Scientist: The target is an ATP-binding protein from Pseudomonadota: MKETIMNTADMVIHVHPELDAQARTDLERKLMGHVGVDCAEFDHLPHPHSLMVKYDPDAVEGMELLQMVRKLDPVASMVGL

The starting antibody Fv is: VH: QVQLVQSGAEVKKPGSSVKVSCKASGGSLSKLFISWVRQAPGQGLEWMGWIDPFDGKTNYAQKFQGRVIITADESSNTAYMELNSLKSEDTAVYYCAKVYTVFDVDTRKFYPNMIGIWGQGTMVTVSS VL: DIVLTQTPLSLPVSLGDQASISCRSSQSVLDVEGDDTLHWYLQKPGQSPKLLIYKVSNRLSGVPDRFSGSGSGTDFTLKISRVEAEDLGVYFCSQTDAYQLITFGAGTKLELK

Predicted starting complex, target first:
């Protein structure tokens, strides 16, 4: 039996706390509608401004995804950088 | 990743209705646009309509307007396509598929782009 | 509704040949961002269709570089530089118009001579 290797990457994006619930929902839907994105979800309280993205790095680059988020929140950043 | 699993094959009589299900796994249906496409045996692809399960908005091909009803149920993570007043010409494989989207930040609206991930298909046979 | 006209409807080839498939739209296929929304699918026998190329020329991950798409306005082309056996099947072009309606071309069957 061979384990299937999944070509996925994880990224966490921190958004500005003033981004309201509707804008956060729009970001989830925007990313989920993009080629190569498997999952896009904001964390629950107490960290509702951390967006977790799982994606295929051969289909879309992490910087592209960050720039998509920055169109709604120009100061969004990858957590840990 | 999102996967779409459809209900099993059906045999129907002319004049009846069929309702095909499309269950999403690996992601919430409410974040996805879903399209329905059919293919008669040996024929090409025929788009029927799409739904945005987030708000229930639909758009139907004119050929099917008045006969097709596309719905979504968030609690079961399942989309449905119902086709009424079946005729033998409706014999086909029926597919559901995820539709990629574009988001217009100025209007805050989502628009369908291209069909991406397809379900396995559901054969519907209409015969007397 | 936008009509997509594919030519040829049947394309017999030998392995290693170049193949070229045309799709002509009855009107503009631009989306709200100004991109041409012309896409290409391959359906192999007994399988669901699979997206190959989106927005004219963008290959989906895992699609070999022998596939290329081009075109603008209303005239679009899919080329396969060296046909392999796994490329055989029916190719469909598709588009989403400004009214969010989706249409398909009639298909081009790529088959061995």
């Amino acid at each position: 039996m061979k384990e299937t290797i999944m070509n996925t990457a994880d990224m966490v994006i921190h958004v500005h706390p003033e981004l309201d619930a509707q804008a956060r929902t729009d970001l989830e839907r925007k990313l989920m509608g993009h080629v190569g994105v498997d999952c896009a979800e904001f964390d629950h309280l107490p960290h509702p401004h951390s967006l977790m993205v799982k994606y295929d790095p051969d289909a879309v680059e992490g910087m592209e995804l960050l720039q998509m988020v920055r169109k709604l929140d120009p100061v969004a950043s990858m957590v840990g950088l | 990743q999102v996967q779409l699993v459809q209900s099993g094959a059906e045999v129907k009589k002319p004049g009846s209705s069929v309702k095909v299900s499309c269950k999403a796994s690996g992601g919430s249906l409410s974040k996805l646009f879903i399209s329905w496409v059919r293919q008669a045996p040996g024929q090409g692809l025929e788009w029927m309509g799409w739904i945005d399960p987030f708000d229930g908005k639909t758009n139907y091909a004119q050929k099917f307007q008045g006969r097709v009803i596309i719905t979504a149920d968030e609690s079961s993570n399942t989309a449905y396509m119902e086709l009424n007043s079946l005729k033998s010409e409706d014999t086909a494989v029926y597919y559901c598929a995820k539709v990629y989207t574009v988001f217009d930040v100025d209007t805050r609206k989502f628009y369908p782009n291209m069909i991406g991930i397809w379900g396995q298909g559901t054969m519907v046979t209409v015969s007397s | 509704d936008i009509v997509l006209t594919q030519t040829p409807l049947s394309l017999p080839v030998s392995l290693g040949d170049q193949a070229s498939i045309s799709c002509r739209s009855s009107q503009s296929v631009l989306d709200v961002e100004g991109d041409d929304t012309l896409h290409w699918y391959l359906q192999k026998p007994g399988q669901s269709p699979k997206l190959l190329i989106y927005k004219v020329s963008n290959r989906l991950s895992g699609v070999p570089d022998r596939f290329s798409g081009s075109g603008s306005g209303t005239d679009f082309t899919l080329k396969i530089s060296r046909v392999e056996a796994e490329d055989l099947g029916v190719y469909f072009c598709s588009q989403t118009d400004a009214y969010q309606l989706i249409t398909f071309g009639a298909g081009t069957k790529l088959e061995l001579k």

All structures and changes in binding here are computed predictions, unconfirmed by measurement.

Numbering each chain sequentially, what do heavy-chain (HC) mutations F103→Y and F110→V do? Both phenylalanines touch target D26 and K30; the first also reaches L72, the second R29.

Colleague: Predicted affinity falls sharply. HC Y103 hydrogen-bonds to target D26 and trades L72 for R29, while HC V110 only grazes R29. The new bond probably cannot repay the lost packing.

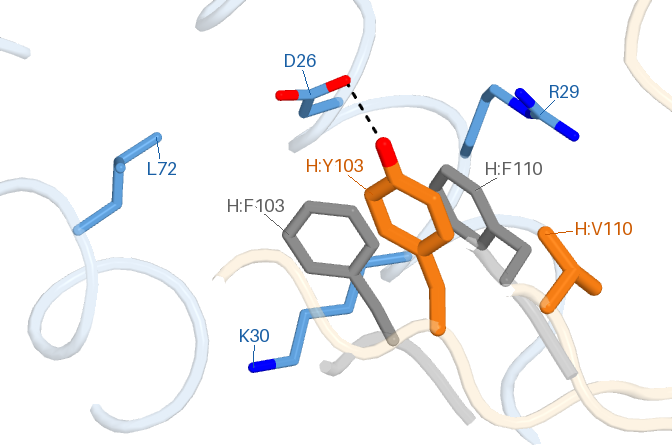
HC F103→Y and F110→V, with old side chains gray, new ones orange, and target D26, R29, K30 and L72 blue. These views use one predicted model apiece and draw its polar contacts as dashes; only those that persist from model to model count as bonds in the text.

Scientist: What about HC S28→K, K31→L and F54→Y, with light-chain (LC) V32→I? HC K31 lies against target E28 and M32, forms salt bridges with E28 and E41, and bonds to A40's backbone. HC F54 rests on target T25 and R29. The other two lack steady contacts.

Colleague: Predicted affinity rises, and this candidate becomes the template for further mutations. HC L31 loses the polar links but still contacts target E28 and M32. HC Y54 keeps its packing and adds a hydrogen bond to target Q22. HC K28 brushes target E41, and LC I32 stays unengaged. Leucine may suit the nonpolar methionine, and the added hydroxyl may help, but neither effect is isolated.

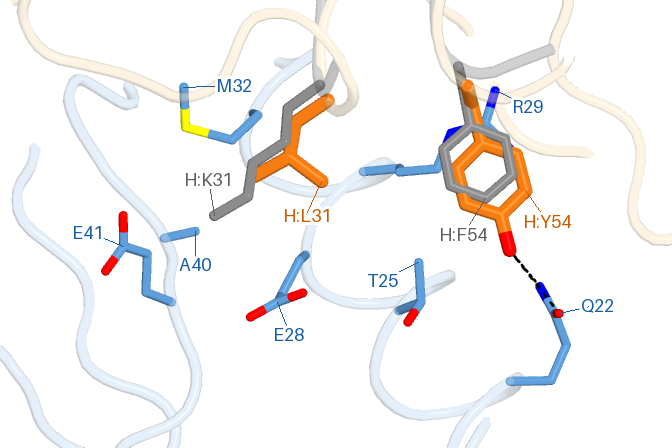
HC K31→L and F54→Y with target Q22, T25, E28, R29, M32 and E41.

Scientist: Take HC Y54→N, F103→Y, V105→Q and F110→D. These change three rings along the target's Q22–K30 stretch and a valine touching its L72.

Colleague: Predicted affinity falls far below the template's, and no reliable binding arrangement emerges. Removing two rings and putting an acid near target D26 could both hurt.

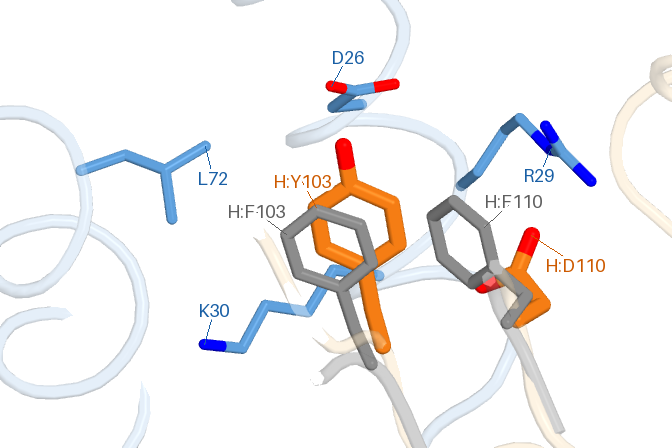
HC F103→Y and F110→D, overlaid on the template's pose, with target D26, R29, K30 and L72.

Scientist: And HC K98→Y, T101→A, F103→R and V105→I? The first two positions hydrogen-bond to the backbone of target M32 and G33, respectively; the others share L72.

Colleague: There is a steep fall in predicted affinity. The modelled complex is too uncertain for contacts to explain it.

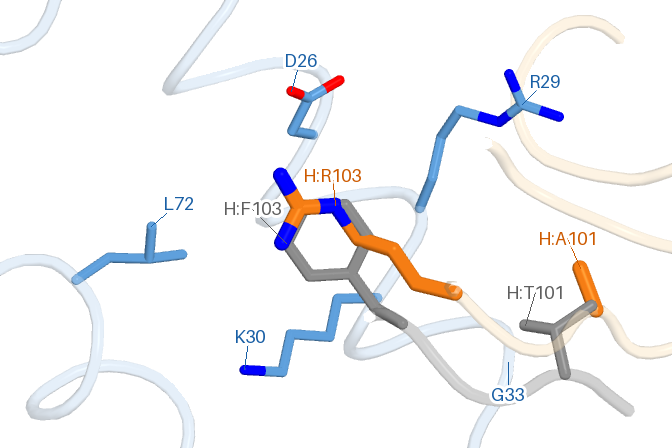
HC F103→R and T101→A with target D26, R29, K30, G33 and L72.

Scientist: How about HC Y54→L, V99→A, T101→I and V105→D? The tyrosine bonds to target Q22 and the threonine to G33. HC V105 touches target L72, while HC V99 has no steady partner.

Colleague: Predicted affinity falls a long way. HC L54 keeps its packing without the bond, HC I101 merely touches target G33, and HC D105 disengages. HC K98 also loses its bond, and HC F103 leaves target D26 and L72. Aspartate is plausibly a poor neighbour for that leucine, though the losses are widespread.

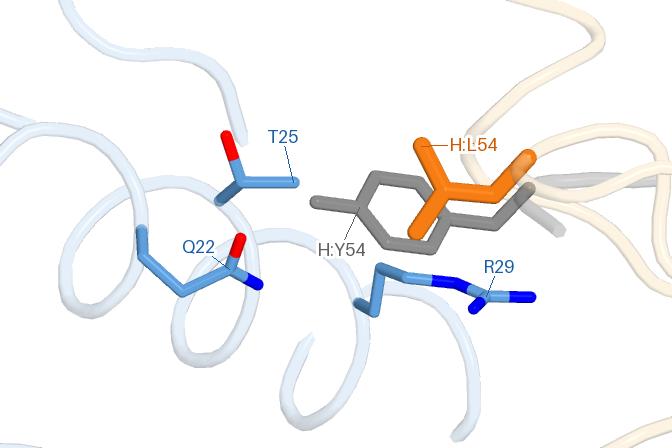
HC Y54→L with target Q22, T25 and R29.

Scientist: What follows from HC L31→G, L32→I, Y54→R and F110→Y? Both leucines contact target M32, and both rings contact R29.

Colleague: A large fall in predicted affinity, with no trustworthy pose. Glycine removes a packing side chain, and arginine might repel target R29.

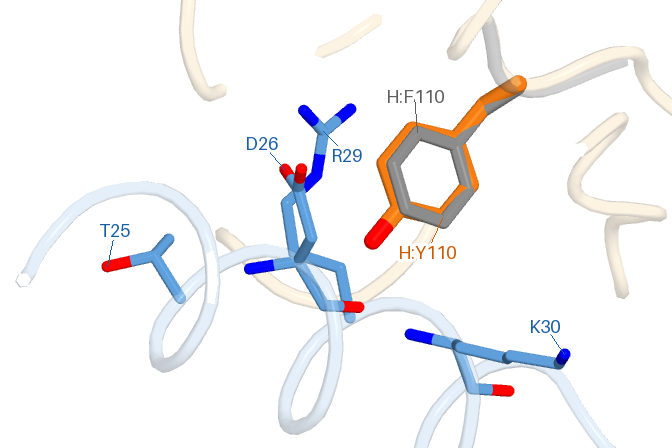
HC F110→Y, overlaid on the template's pose, with target T25, D26, R29 and K30.

Scientist: Suppose HC F110→Y comes with just HC S30→N. The phenylalanine spans target D26, R29 and K30; the serine grazes R29.

Colleague: Predicted affinity falls heavily. HC N30 still grazes target R29, which is now HC Y110's only partner. HC Y100 loses target G33, and HC F103 loses target L72. The extra hydroxyl may displace the loop, although the asparagine could contribute.

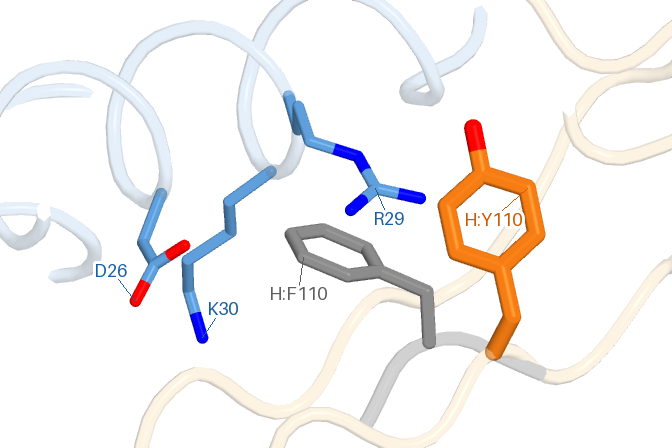
HC F110→Y with target D26, R29 and K30.

Scientist: What of HC L31→G, L32→I, Y54→R and F103→I? The leucines meet target M32, the tyrosine Q22, T25 and R29, and the phenylalanine D26, K30 and L72.

Colleague: Here predicted affinity falls greatly. The antibody cannot be placed with confidence, so lost packing is only a guess at the cause.

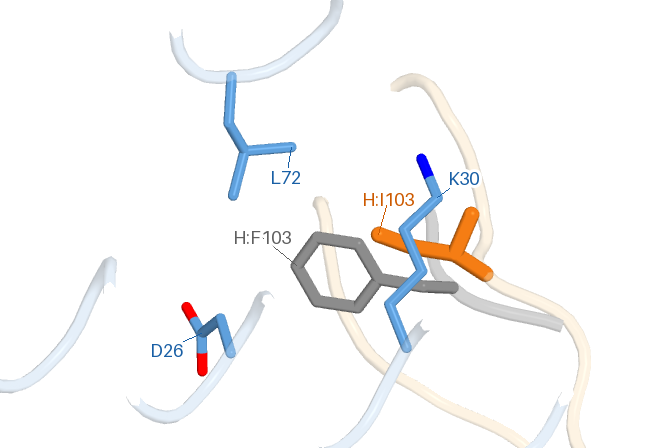
HC F103→I, overlaid on the template's pose, with target D26, K30 and L72.

Scientist: Consider HC S30→I, L31→I, T101→D and F103→L. In order, the originals skim target R29, touch E28 and M32, bond to G33, and cover D26, K30 and L72.

Colleague: This candidate's predicted affinity falls sharply. Without a dependable structure, the reason stays open.

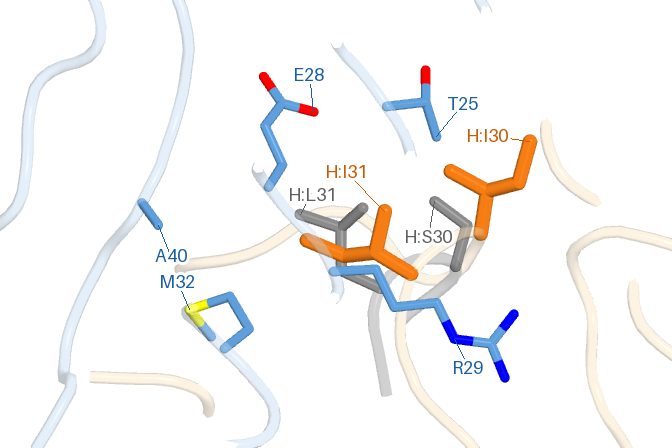
HC L31→I and S30→I with target T25, E28, R29, M32 and A40.

Scientist: And HC G26→T, T101→S and F103→V, plus LC Y54→N? The glycine brushes target D38, the threonine bonds to G33, the phenylalanine spans D26, K30 and L72, and the tyrosine rests on V35.

Colleague: Predicted affinity falls steeply. HC S101 preserves the backbone bond, and HC T26 skims target M32 and D38. HC V103 retains only target K30, while LC N54 and HC V105 disengage. LC S61 gains target D58, but the smaller side chains probably leave too much surface uncovered.

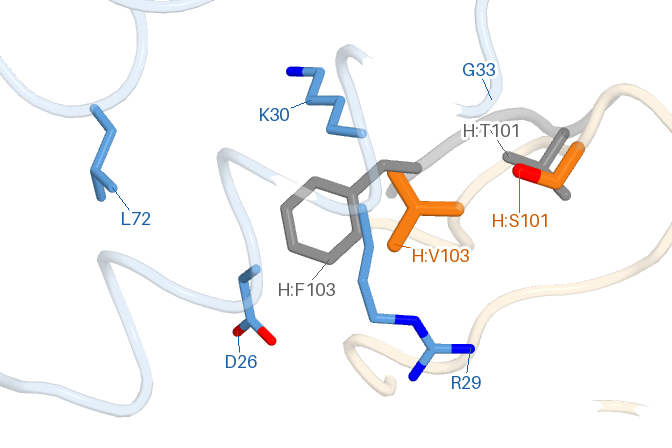
HC F103→V and T101→S with target D26, R29, K30, G33 and L72.

Scientist: What about HC V102→L and V105→Y, both in CDR-H3? The first valine has no steady contact; the second touches target L72.

Colleague: Predicted affinity rises, making this the new template. HC Y105 lies against target K71 and L72 and hydrogen-bonds to M68's backbone. HC R108 replaces HC F103 against target L72. Tyrosine's longer reach likely helps, though HC L102, still without a partner, might shape the loop.

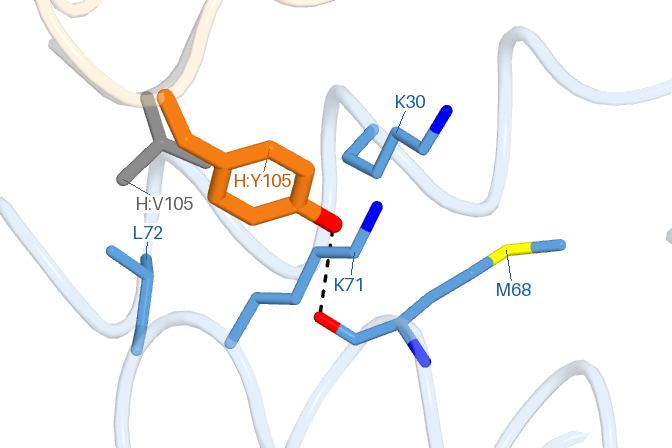
HC V105→Y with target K30, M68, K71 and L72.

Scientist: How do HC D52→N and F103→W fare? The aspartate, in CDR-H2, forms a salt bridge with target R29; the phenylalanine now touches D26 and K30.

Colleague: They bring a large fall in predicted affinity. HC N52 offers target R29 only a hydrogen bond, and HC W103 keeps only target K30. HC Y100 loses target G33, and HC R108 loses target L72. Both the missing charge and the ring's altered fit may matter.

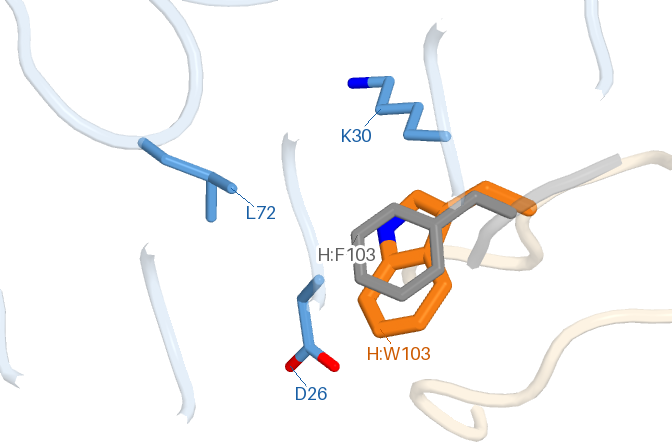
HC F103→W with target D26, K30 and L72.

Scientist: Take HC D52→L, T101→L and F103→M, with LC S61→D. These positions respectively pair with target R29, bond to G33, touch D26 and K30, and hydrogen-bond to D56.

Colleague: Predicted affinity falls far. The salt bridge disappears, HC M103 holds only target K30, and HC Y54 leaves target T25. LC D61 sits near target D56 and D58, where repulsion is likely. HC L101 keeps its backbone bond and adds packing, and HC S30 and R108 gain contacts, apparently without compensating.

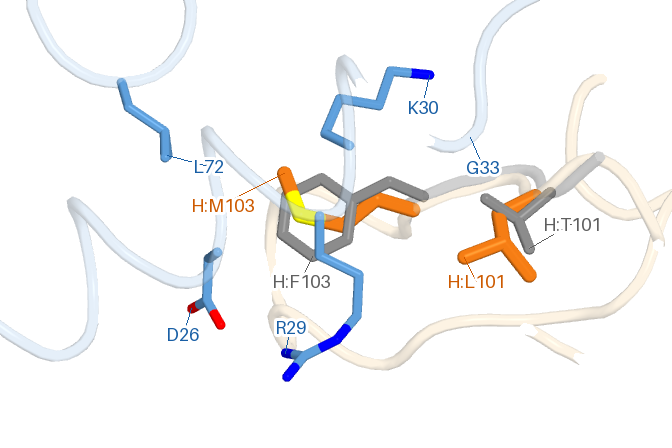
HC F103→M and T101→L with target D26, R29, K30, G33 and L72.

Scientist: What happens with HC Y100→K, F103→E, Y105→F and R108→M? The first covers target G33, H34 and V35, and the second D26 and K30. The third bonds to target M68, and the fourth forms a salt bridge with D26.

Colleague: Predicted affinity falls drastically, and the pose is unresolved. Phenylalanine and methionine cannot supply those polar links, and glutamate may repel target D26, but blame cannot be apportioned.

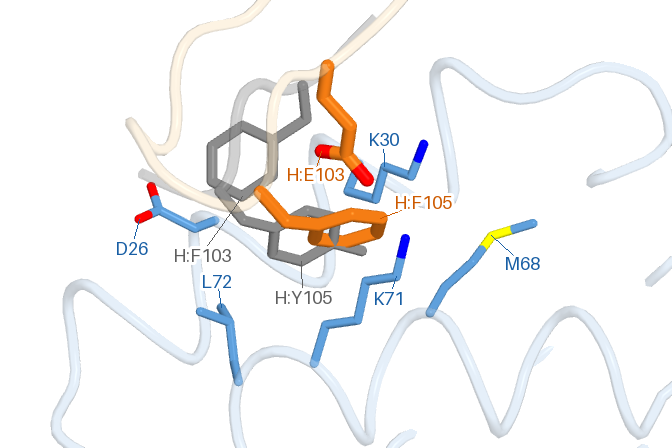
HC Y105→F and F103→E, overlaid on the template's pose, with target D26, K30, M68, K71 and L72.

Scientist: And HC T101→I, R108→L and F110→Y, with LC Y54→S? The threonine bonds to target G33, the arginine pairs with D26, the phenylalanine covers D26, R29 and K30, and the tyrosine meets V35.

Colleague: The fall in predicted affinity is large. No reliable geometry is available to explain it, though leucine cannot preserve the salt bridge.

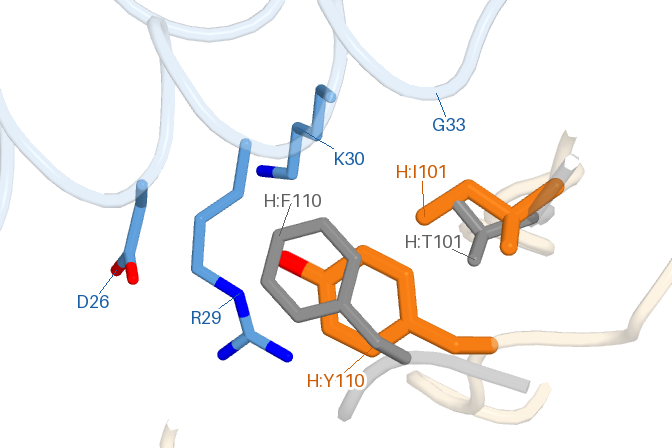
HC F110→Y and T101→I with target D26, R29, K30 and G33.

Scientist: What about HC L32→I and T101→F? The leucine touches target M32, and the threonine bonds backbone to backbone with G33.

Colleague: Predicted affinity falls sharply. HC F101 keeps that bond and presses against target R29 and G33, but HC I32 scarcely reaches target M32. HC R108 loses target L72, and HC F110 loses target K30. The added bulk may shift neighbouring residues, while isoleucine's different branching may loosen the fit.

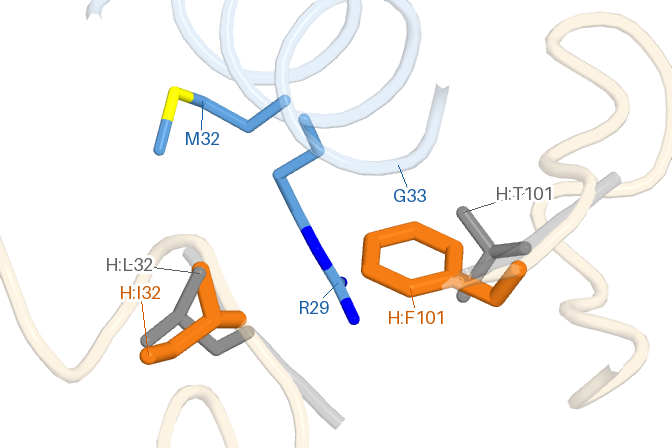
HC T101→F and L32→I with target R29, M32 and G33.

Scientist: Which candidate is best overall?

Colleague: The template carrying HC S28→K, K31→L, F54→Y, V102→L and V105→Y, plus LC V32→I. Its interface is confidently modelled, and its predicted affinity is far above the start's: VH: QVQLVQSGAEVKKPGSSVKVSCKASGGKLSLLFISWVRQAPGQGLEWMGWIDPYDGKTNYAQKFQGRVIITADESSNTAYMELNSLKSEDTAVYYCAKVYTLFDYDTRKFYPNMIGIWGQGTMVTVSS VL: DIVLTQTPLSLPVSLGDQASISCRSSQSVLDIEGDDTLHWYLQKPGQSPKLLIYKVSNRLSGVPDRFSGSGSGTDFTLKISRVEAEDLGVYFCSQTDAYQLITFGAGTKLELK

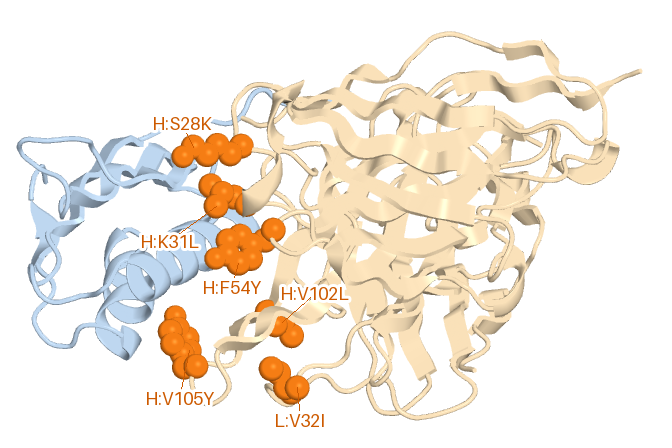
The final complex, with the target pale blue, the binder pale orange and mutated side chains as orange spheres.

Scientist: So what does this target want from a binder?

Colleague: The predictions favor aromatic packing along the target's Q22–K30 stretch, from phenylalanines at HC 103 and 110 and tyrosine at HC 54. Opposite charges accompany it: HC D52 with target R29, and HC R108 with target D26. They also favor leucines at HC 31 and 32 against target M32, tyrosines at HC 100 and LC 54 against target V35, and bonds from HC K98 and T101 to the target's backbone. Tyrosine at HC 105 extends the interface to target M68 and K71. The final model also places LC framework residues around target M1, a contact no mutation probes directly.

Hydroxyls appear useful where they add a bond while preserving packing. The predictions argue against replacing HC F103 or F110, even with other aromatics, enlarging HC T101, removing the charges at HC 52 and 108, or placing acids near target D26, D56 and D58. Since every candidate combines mutations, each single-position preference remains an inference.